Engineer: A phenylalanine sits on a helix of our target, a Roadblock/LC7 family protein from Natrialbaceae, with hydrophobic neighbors and charged residues beyond. The binder is a nanobody, numbered sequentially along its chain.

Target: MSMTTESPGYTALIQAAIDRETDILGPEDAIECADSVDGLVVDDDGTVVAVERDGRAVLGDLVGAYVVTAGDVAAFLIARRLENMCDREEVDLPENLAKHM

Starting binder: QVQLVESGGGLVQAGGSLRLSCAASGSISNIDLMGWYRQAPGKERELVAAISSRGRTGYADSVKGRFTISRDNAKNTVYLQMNSLKPEDTAVYYCNFEVKNPGSPYGEVTDYWGKGTPVTVSS

Predicted starting complex, target first:
């Protein structure tokens, strides 16, 4: 959990996105994608260690990285996982993810 | 126990079409997501298409515009219409149903998988 800027809610959503893509891409590729995101720190197991920027922005950049790698279906699948966690109205989602909700 | 049973696979010439079907052989309810995956020999399994209970669809880029996923919620059945088939579509196709675990705070699901149906596209 970030100690400086990120809401605890976004850390859980970011973790869920990584977990979803791990199921599809495998852990190595899913973690490599997450490693490319500025302000996001994950360990070798794919666990989020820190979110060092605005959580909404980090989530949006993460989803974008997965879309570059695996196509828009990656965002679609992440949206299905987040639907199971929370109502859309309870969290302000980045547009590249919200459009699939 | 619940098993998913695929049908409709087979041998087809490039440019041809096939329609896959997958239904549960048992009692299953409240299926949130139905999908098709495929695995070619020596390759990793990949997502082909998925459809939510609300009818939203997602497709791999390699099949977009050629394949159409649909579902019949009353029959707990998912379909994949595969048009303009190419030799690179040759694979074993597996259906997958996801059912949300009750009370799961992390969006966890129970997965059900079919045994697979082979599709061969000859050039």
């Amino acid at each position: 959990m970030s100690m400086t800027t990120e809401s605890p809610g976004y850390t859980a959503l970011i973790q869920a996105a990584i977990d979803r893509e791990t199921d599809i891409l495998g852990p190595e590729d899913a973690i490599e994608c997450a490693d490319s995101v500025d302000g996001l720190v994950v360990d070798d197991d794919g666990t989020v260690v820190a979110v060092e920027r605005d959580g909404r922005a980090v989530l949006g950049d993460l989803v974008g990285a997965y879309v570059v790698t695996a196509g828009d279906v990656a965002a679609f699948l992440i949206a299905r996982r987040l639907e199971n966690m929370c109502d859309r109205e309870e969290v302000d989602l980045p547009e590249n993810l919200a459009k699939h909700m | 126990q619940v098993q998913l049973v695929e049908s409709g696979g087979g041998l087809v010439q490039a440019g041809g079409s096939l329609r896959l079907s997958c239904a549960a052989s048992g009692s299953i309810s409240n299926i949130d997501l139905m999908g098709w995956y495929r695995q070619a020999p020596g390759k990793e399994r990949e997502l082909v298409a998925a459809i939510s209970s609300r009818g939203r669809t997602g497709y791999a880029d390699s099949v977009k515009g050629r394949f159409t996923i649909s579902r019949d919620n009353a029959k707990n059945t998912v379909y994949l219409q595969m048009n303009s088939l190419k030799p690179e579509d040759t694979a074993v196709y597996y259906c997958n149903f996801e059912v949300k675990n009750p009370g799961s705070p992390y969006g966890e699901v129970t997965d059900y998988w079919g045994k697979g149906t082979p599709v061969t596209v000859s050039s």

Analyst: That is target Phe76, near Val73, Leu77, Arg80 and Glu83. The structures are modeled, so every binding effect is a prediction.

Engineer: The starting binder is our template. Could Gly107Ser with Val109Ile, both in CDR3, weaken the interaction?

Analyst: Yes, it likely weakens it. Before and after, both positions only graze target Asn84, and 107 also grazes Arg81. The added bulk gains nothing, while binder Arg54 loses its salt bridge to target Glu83. The template stays.

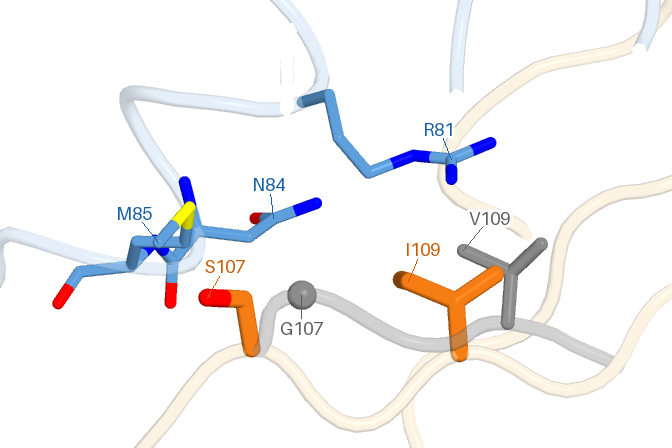
Gly107Ser and Val109Ile near target Arg81, Asn84 and Met85, with old side chains gray, new ones orange and target residues blue. These views use one predicted model apiece and draw its polar contacts as dashes; the discussion ignores those that don't recur across predictions.

Engineer: Would Gly58Lys with Tyr59Arg, in CDR2, hurt how it sticks?

Analyst: Yes, it's predicted to hurt badly, and the mutant has no reliable pose. Gly58 lies against target Val73 and Phe76, and Tyr59 skims Val73. A long, charged lysine may fit that greasy surface poorly.

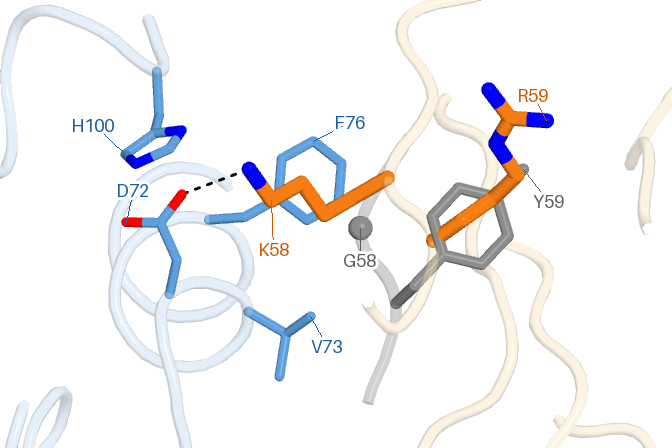
Gly58Lys and Tyr59Arg near target Val73 and Phe76.

Engineer: Consider Gly58Val with Glu98Tyr. Do they raise, lower or preserve binding?

Analyst: They lower predicted binding sharply, leaving the docking uncertain. Valine adds a branch beside target Phe76, and tyrosine removes the CDR3 charge that pairs with target Arg20. Either could be responsible.

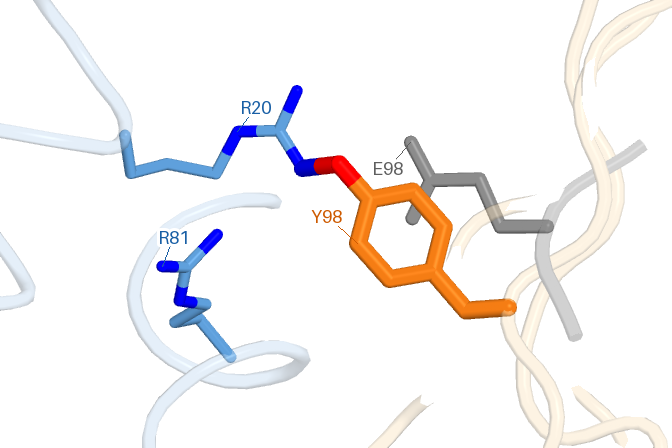
Glu98Tyr near target Arg20 and Arg81.

Engineer: Choose a label for Leu33Phe with Gly107Ser: beneficial, detrimental or neutral.

Analyst: Strongly detrimental, by prediction, with no dependable complex. Leu33, in CDR1, rests against target Phe76 and Arg80, where a rigid ring may not fit. The earlier Ser107 mutant still docks, which casts suspicion on Phe33.

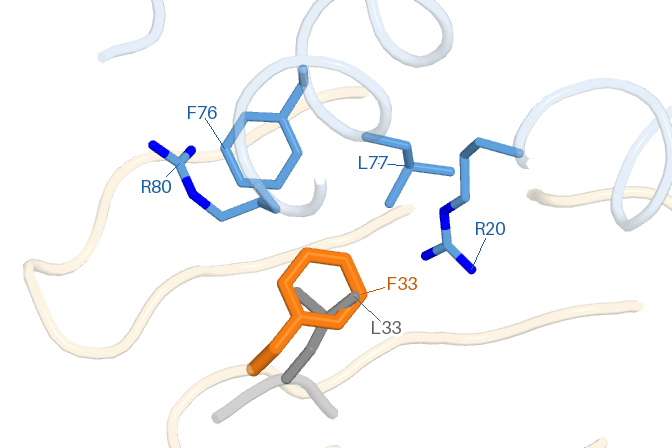
Leu33Phe near target Phe76, Leu77 and Arg80.

Engineer: Rate Arg54Lys with Tyr59Arg as positive, negative or null for affinity.

Analyst: Positive, most likely, and this becomes the template. In CDR2, Lys54 gives up the salt bridge to target Glu83, while Arg59 skims Val73 as tyrosine does. Binder framework residue Tyr37 now meets target Ile24, but the swaps' own contacts don't explain the gain.

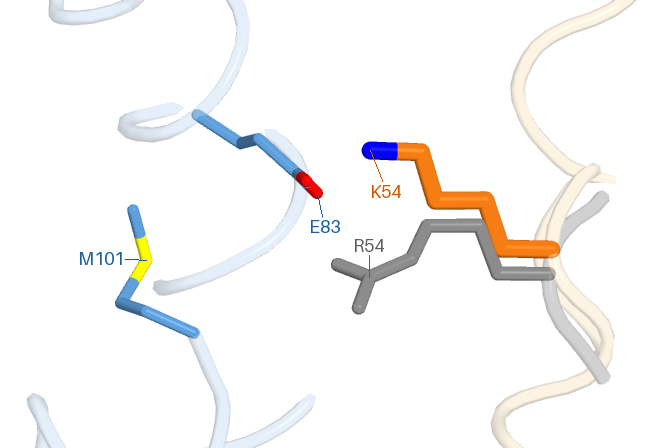
Arg54Lys near target Glu83 and Met101.

Engineer: Could Glu98Trp with Lys100Thr cost the binder some grip?

Analyst: Yes, the predicted grip loosens greatly, and no convincing pose emerges. Tryptophan cannot replace Glu98's salt bridge to target Arg20, and threonine may be too short to lie against Asn84 as Lys100 does.

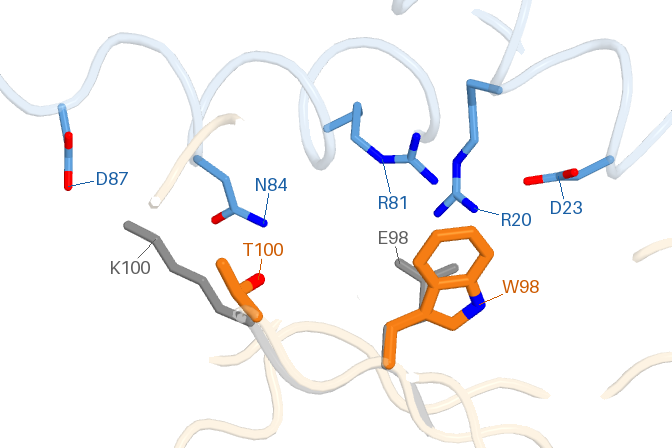
Glu98Trp and Lys100Thr near target Arg20 and Asn84, with the mutant laid onto the template's pose.

Engineer: Could Lys54Arg with Arg56Leu weaken the interaction?

Analyst: Unlikely; it should strengthen it, and both carry forward. Arg54 regains target Glu83 and hydrogen-bonds to the backbone of Met101, as Arg56 does before the swap. Leu56 lightly contacts target Phe76, Arg80, His100 and Met101. Removing a positive charge near Arg80 may help, although Arg54 now sits near it too.

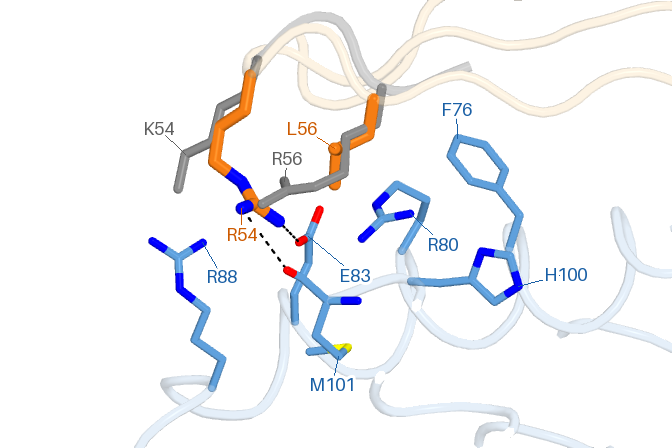
Arg56Leu and Lys54Arg near target Phe76, Arg80, Glu83 and Met101.

Engineer: Would Gly58Tyr with Arg59Leu hurt binding?

Analyst: Yes, it's predicted to hurt a great deal. Tyr58 presses against target Val73 and Phe76, while Leu59 loses touch. Other contacts appear, but binder Tyr37 leaves target Ile24 and binder Leu47 leaves Leu77. The ring may wedge the framework away.

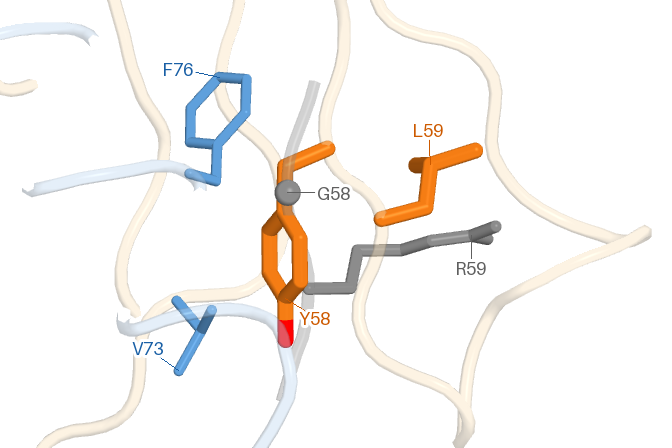
Gly58Tyr and Arg59Leu near target Val73 and Phe76.

Engineer: Consider Arg59Ile with Glu108Gln. Is binding raised, lowered or preserved?

Analyst: Roughly preserved, in the model, so the template stays. Isoleucine brushes target Val73 just as arginine does, and CDR3's Gln108 drops a faint contact with Arg81. Neither original charge appears essential.

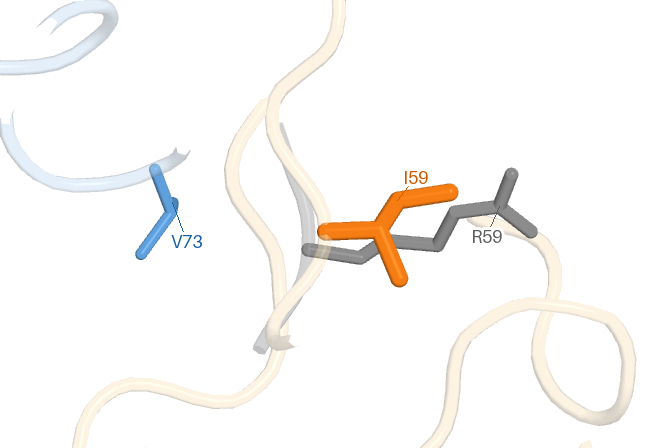
Arg59Ile near target Val73.

Engineer: Which label suits Ser52Gly with Leu56Tyr: beneficial, detrimental or neutral?

Analyst: Detrimental, and the predicted loss is large. Tyr56 leans harder on target Phe76, while Gly52 loses serine's light touch there and only grazes Arg80. Binder Tyr37 leaves target Ile24, and binder Tyr106 leaves Ala12 and Gln15. This CDR2 change may tilt the whole binder.

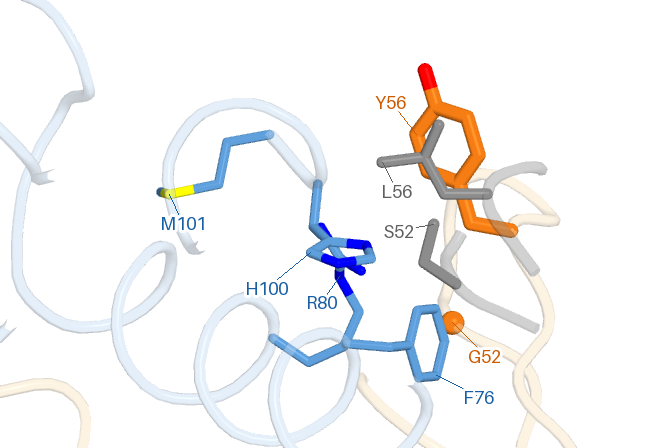
Leu56Tyr and Ser52Gly near target Phe76, Arg80 and His100.

Engineer: Rate Thr57Ile for affinity: positive, negative or null?

Analyst: Negative, most likely. Either side chain only skims target Phe76, so the extra hydrophobicity buys little. Binder Leu33 loses Phe76 and Tyr106 loses Gln15, while binder Asp32 and Asp111 approach like charges on target Glu83 and Asp23.

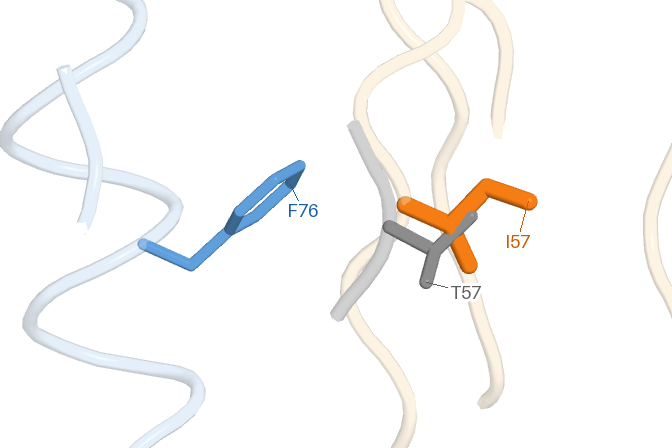
Thr57Ile near target Phe76.

Engineer: Could Ser52Leu with Leu56Phe cost it some grip?

Analyst: Yes, the expected grip is far looser, with no trustworthy pose. Both original residues lie close to target Phe76 and Arg80, so enlarging them together may overcrowd that surface.

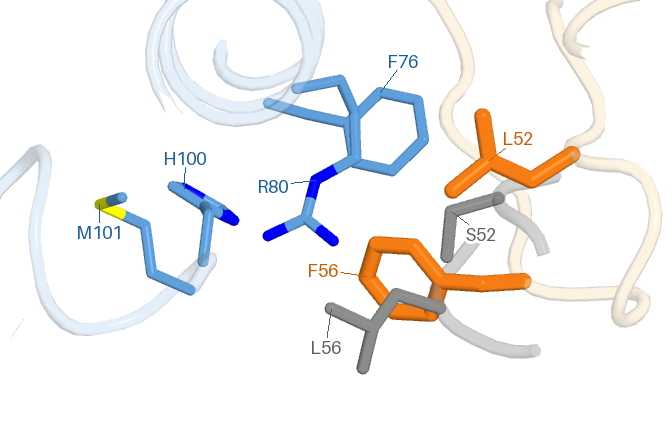
Leu56Phe and Ser52Leu near target Phe76, Arg80 and His100.

Engineer: On the current template, could Leu33Phe with Gly107Ser weaken the interaction?

Analyst: Yes, it likely weakens it severely, again without a credible pose. Leu33 still rests on target Phe76 and Arg80, and Gly107's backbone now hydrogen-bonds to Arg81. The pair may disturb both contacts.

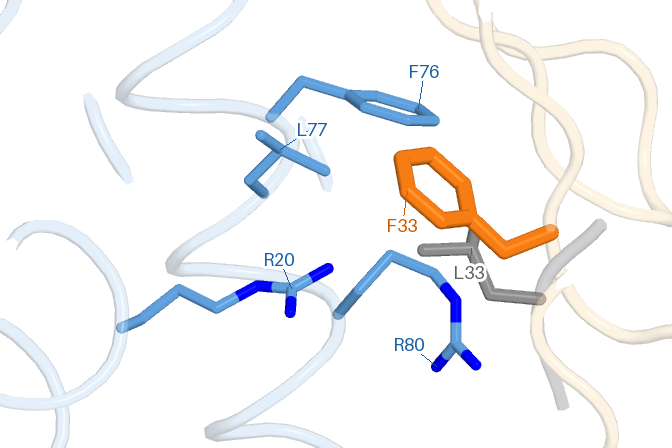
Leu33Phe near target Arg20, Phe76 and Arg80.

Engineer: Would Pro105Tyr, in CDR3, hurt how it sticks?

Analyst: No, it should help, and it joins the template. Proline only brushes target Met85, whereas tyrosine settles against Ala12. Alanine's small side chain plausibly leaves room for a ring on that helix. This lone swap can take the credit.

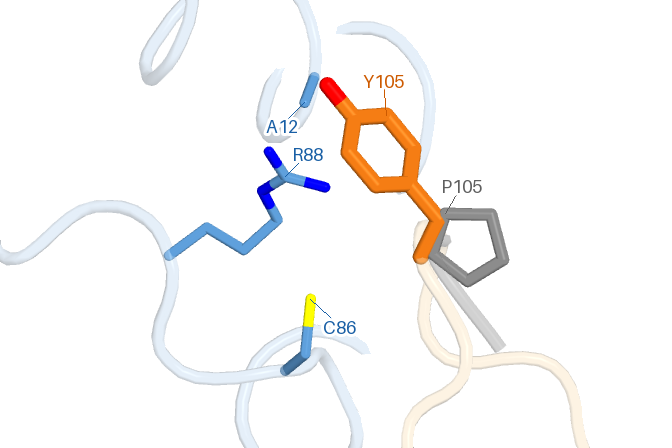
Pro105Tyr near target Ala12, Cys86 and Arg88.

Engineer: Consider Gly58Phe with Ser104Leu. Do they raise, lower or preserve binding?

Analyst: They lower it steeply in the prediction, and the docking is unresolved. Phenylalanine may crowd target Val73 and Phe76. In CDR3, Ser104 hydrogen-bonds to the backbone of target Asn84 and pairs backbone to backbone with Cys86; leucine lacks the hydroxyl and needs more room.

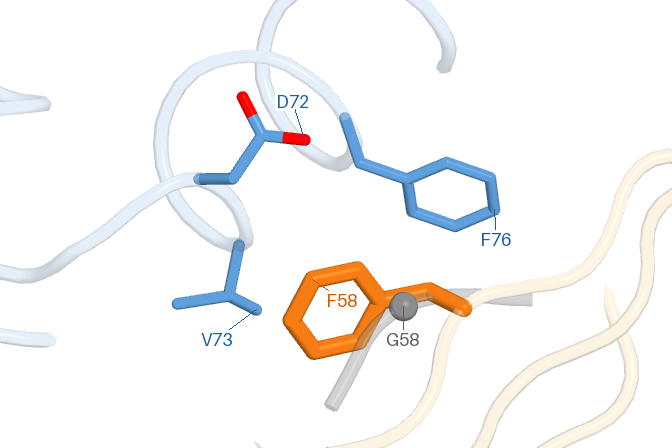
Gly58Phe near target Asp72, Val73 and Phe76.

Engineer: Label Gly103Pro with Ser104Asp: beneficial, detrimental or neutral?

Analyst: Heavily detrimental, as modeled. Gly103's light contact with target Cys86 and both Ser104 hydrogen bonds disappear. Binder Tyr105 and Tyr106 lose target Ala12 and Gln15, though binder Glu98 gains a salt bridge to Arg81. Proline's rigidity or aspartate's charge may reshape the loop.

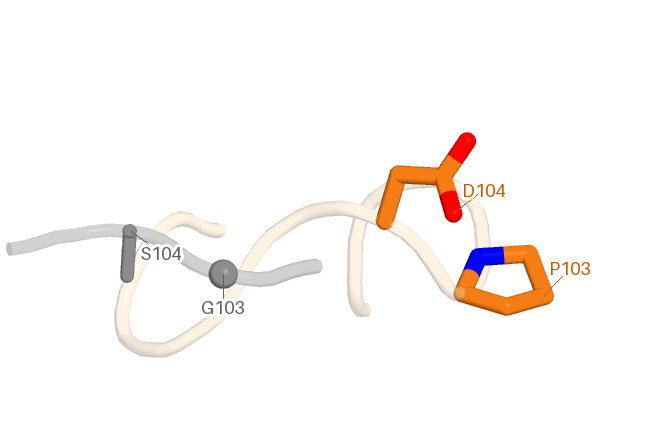
Ser104Asp and Gly103Pro, with the old binder laid onto the new pose and no target residue close enough to draw.

Engineer: Rate Arg59Tyr with Tyr106Trp: positive, negative or null?

Analyst: Negative for affinity, most likely. Position 59 still skims target Val73, but Trp106 trades Ala12 and Gln15 for Pro8. Despite new polar contacts, binder Leu33, Lys100 and Tyr105 lose target Phe76, Asn84 and Ala12, respectively. The larger ring may displace CDR3.

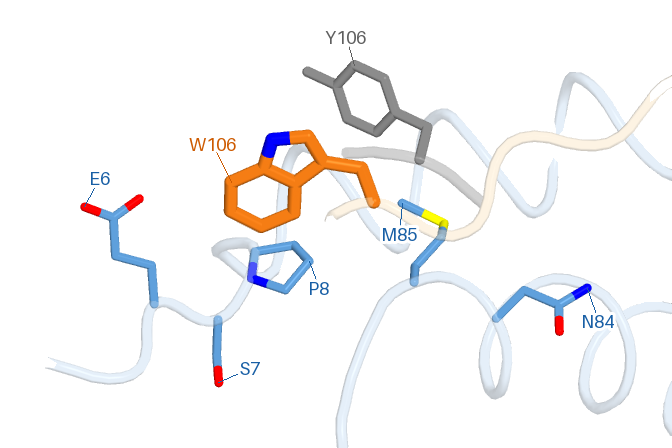
Tyr106Trp near target Pro8, Asn84 and Met85, with the old binder laid onto the new pose.

Engineer: Could Glu98Ile cost the binder some grip?

Analyst: Yes, the computed grip loosens drastically, and no reliable pose remains. Isoleucine cannot form the salt bridge to target Arg20. This swap stands alone and agrees with the tyrosine and tryptophan mutants, suggesting that the charge matters.

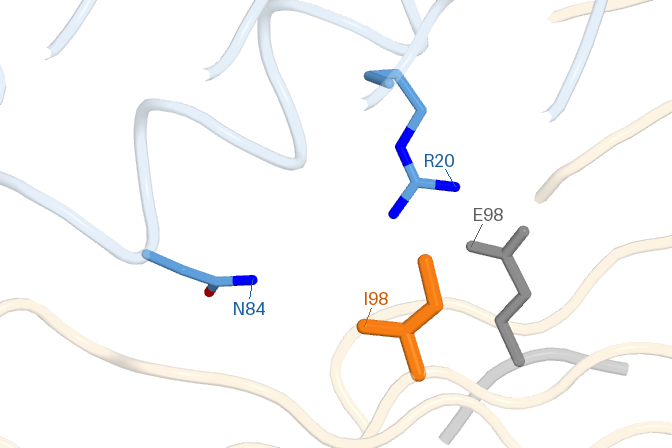
Glu98Ile near target Arg20 and Asn84.

Engineer: Could Gly58Ala with Ser104Arg weaken the interaction?

Analyst: Yes, it likely weakens it greatly. Ala58 fits against target Val73 and Phe76, but Arg104 loses serine's bonds to Asn84 and Cys86. Binder Tyr105, Tyr106 and Gly107 lose their holds on target Ala12, Gln15 and Arg81, despite new contacts with Pro8 and between binder Glu98 and Arg81. The losses cluster in CDR3, pointing toward Arg104 without clearing Ala58.

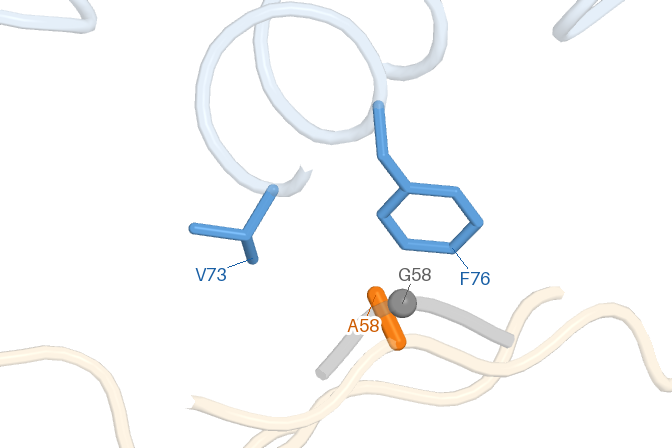
Gly58Ala near target Val73 and Phe76.

Engineer: Which design comes out best overall?

Analyst: The template carrying Arg56Leu, Tyr59Arg and Pro105Tyr, with Arg54 restored. It is predicted to bind far better than the start, with a confidently modeled interface.

Final binder: QVQLVESGGGLVQAGGSLRLSCAASGSISNIDLMGWYRQAPGKERELVAAISSRGLTGRADSVKGRFTISRDNAKNTVYLQMNSLKPEDTAVYYCNFEVKNPGSYYGEVTDYWGKGTPVTVSS

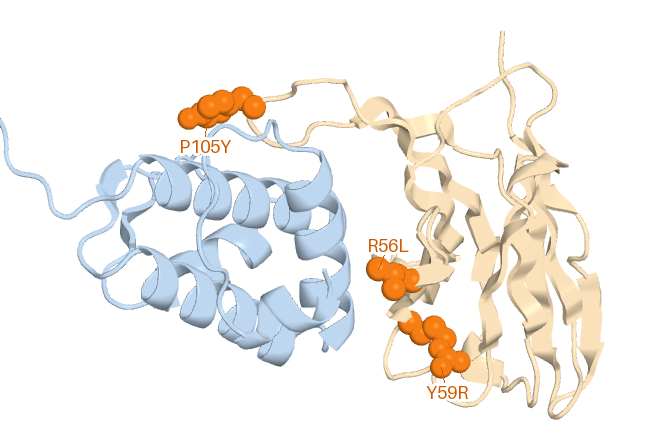
The final complex, target pale blue and binder pale orange, with side chains that differ from the start as orange spheres.

Engineer: What does this target want from a binder?

Analyst: The predictions favor moderate hydrophobic side chains around target Phe76: binder Leu33 and Leu56 against the ring, and Leu47 on neighboring Val73 and Leu77, with Tyr37 on target Ile24. They favor an acid at binder 98 for target Arg20, and binder Arg54 for Glu83 and the Met101 backbone, though that bridge is not indispensable.

In CDR3, they favor Lys100 against target Asn84, a small, polar Ser104 for the Asn84 and Cys86 backbone, tyrosines at 105 and 106 over Ala12 and Gln15, and Gly107 beside Arg81. Binder position 59 looks comparatively tolerant.

They disfavor uncharged replacements for Glu98 and isoleucine at 57. They also disfavor aromatics at 33 or 56, tryptophan at 106, and replacing Gly58 or Ser104, though those swaps all come in pairs. Above all, they disfavor tighter local packing that costs contacts elsewhere.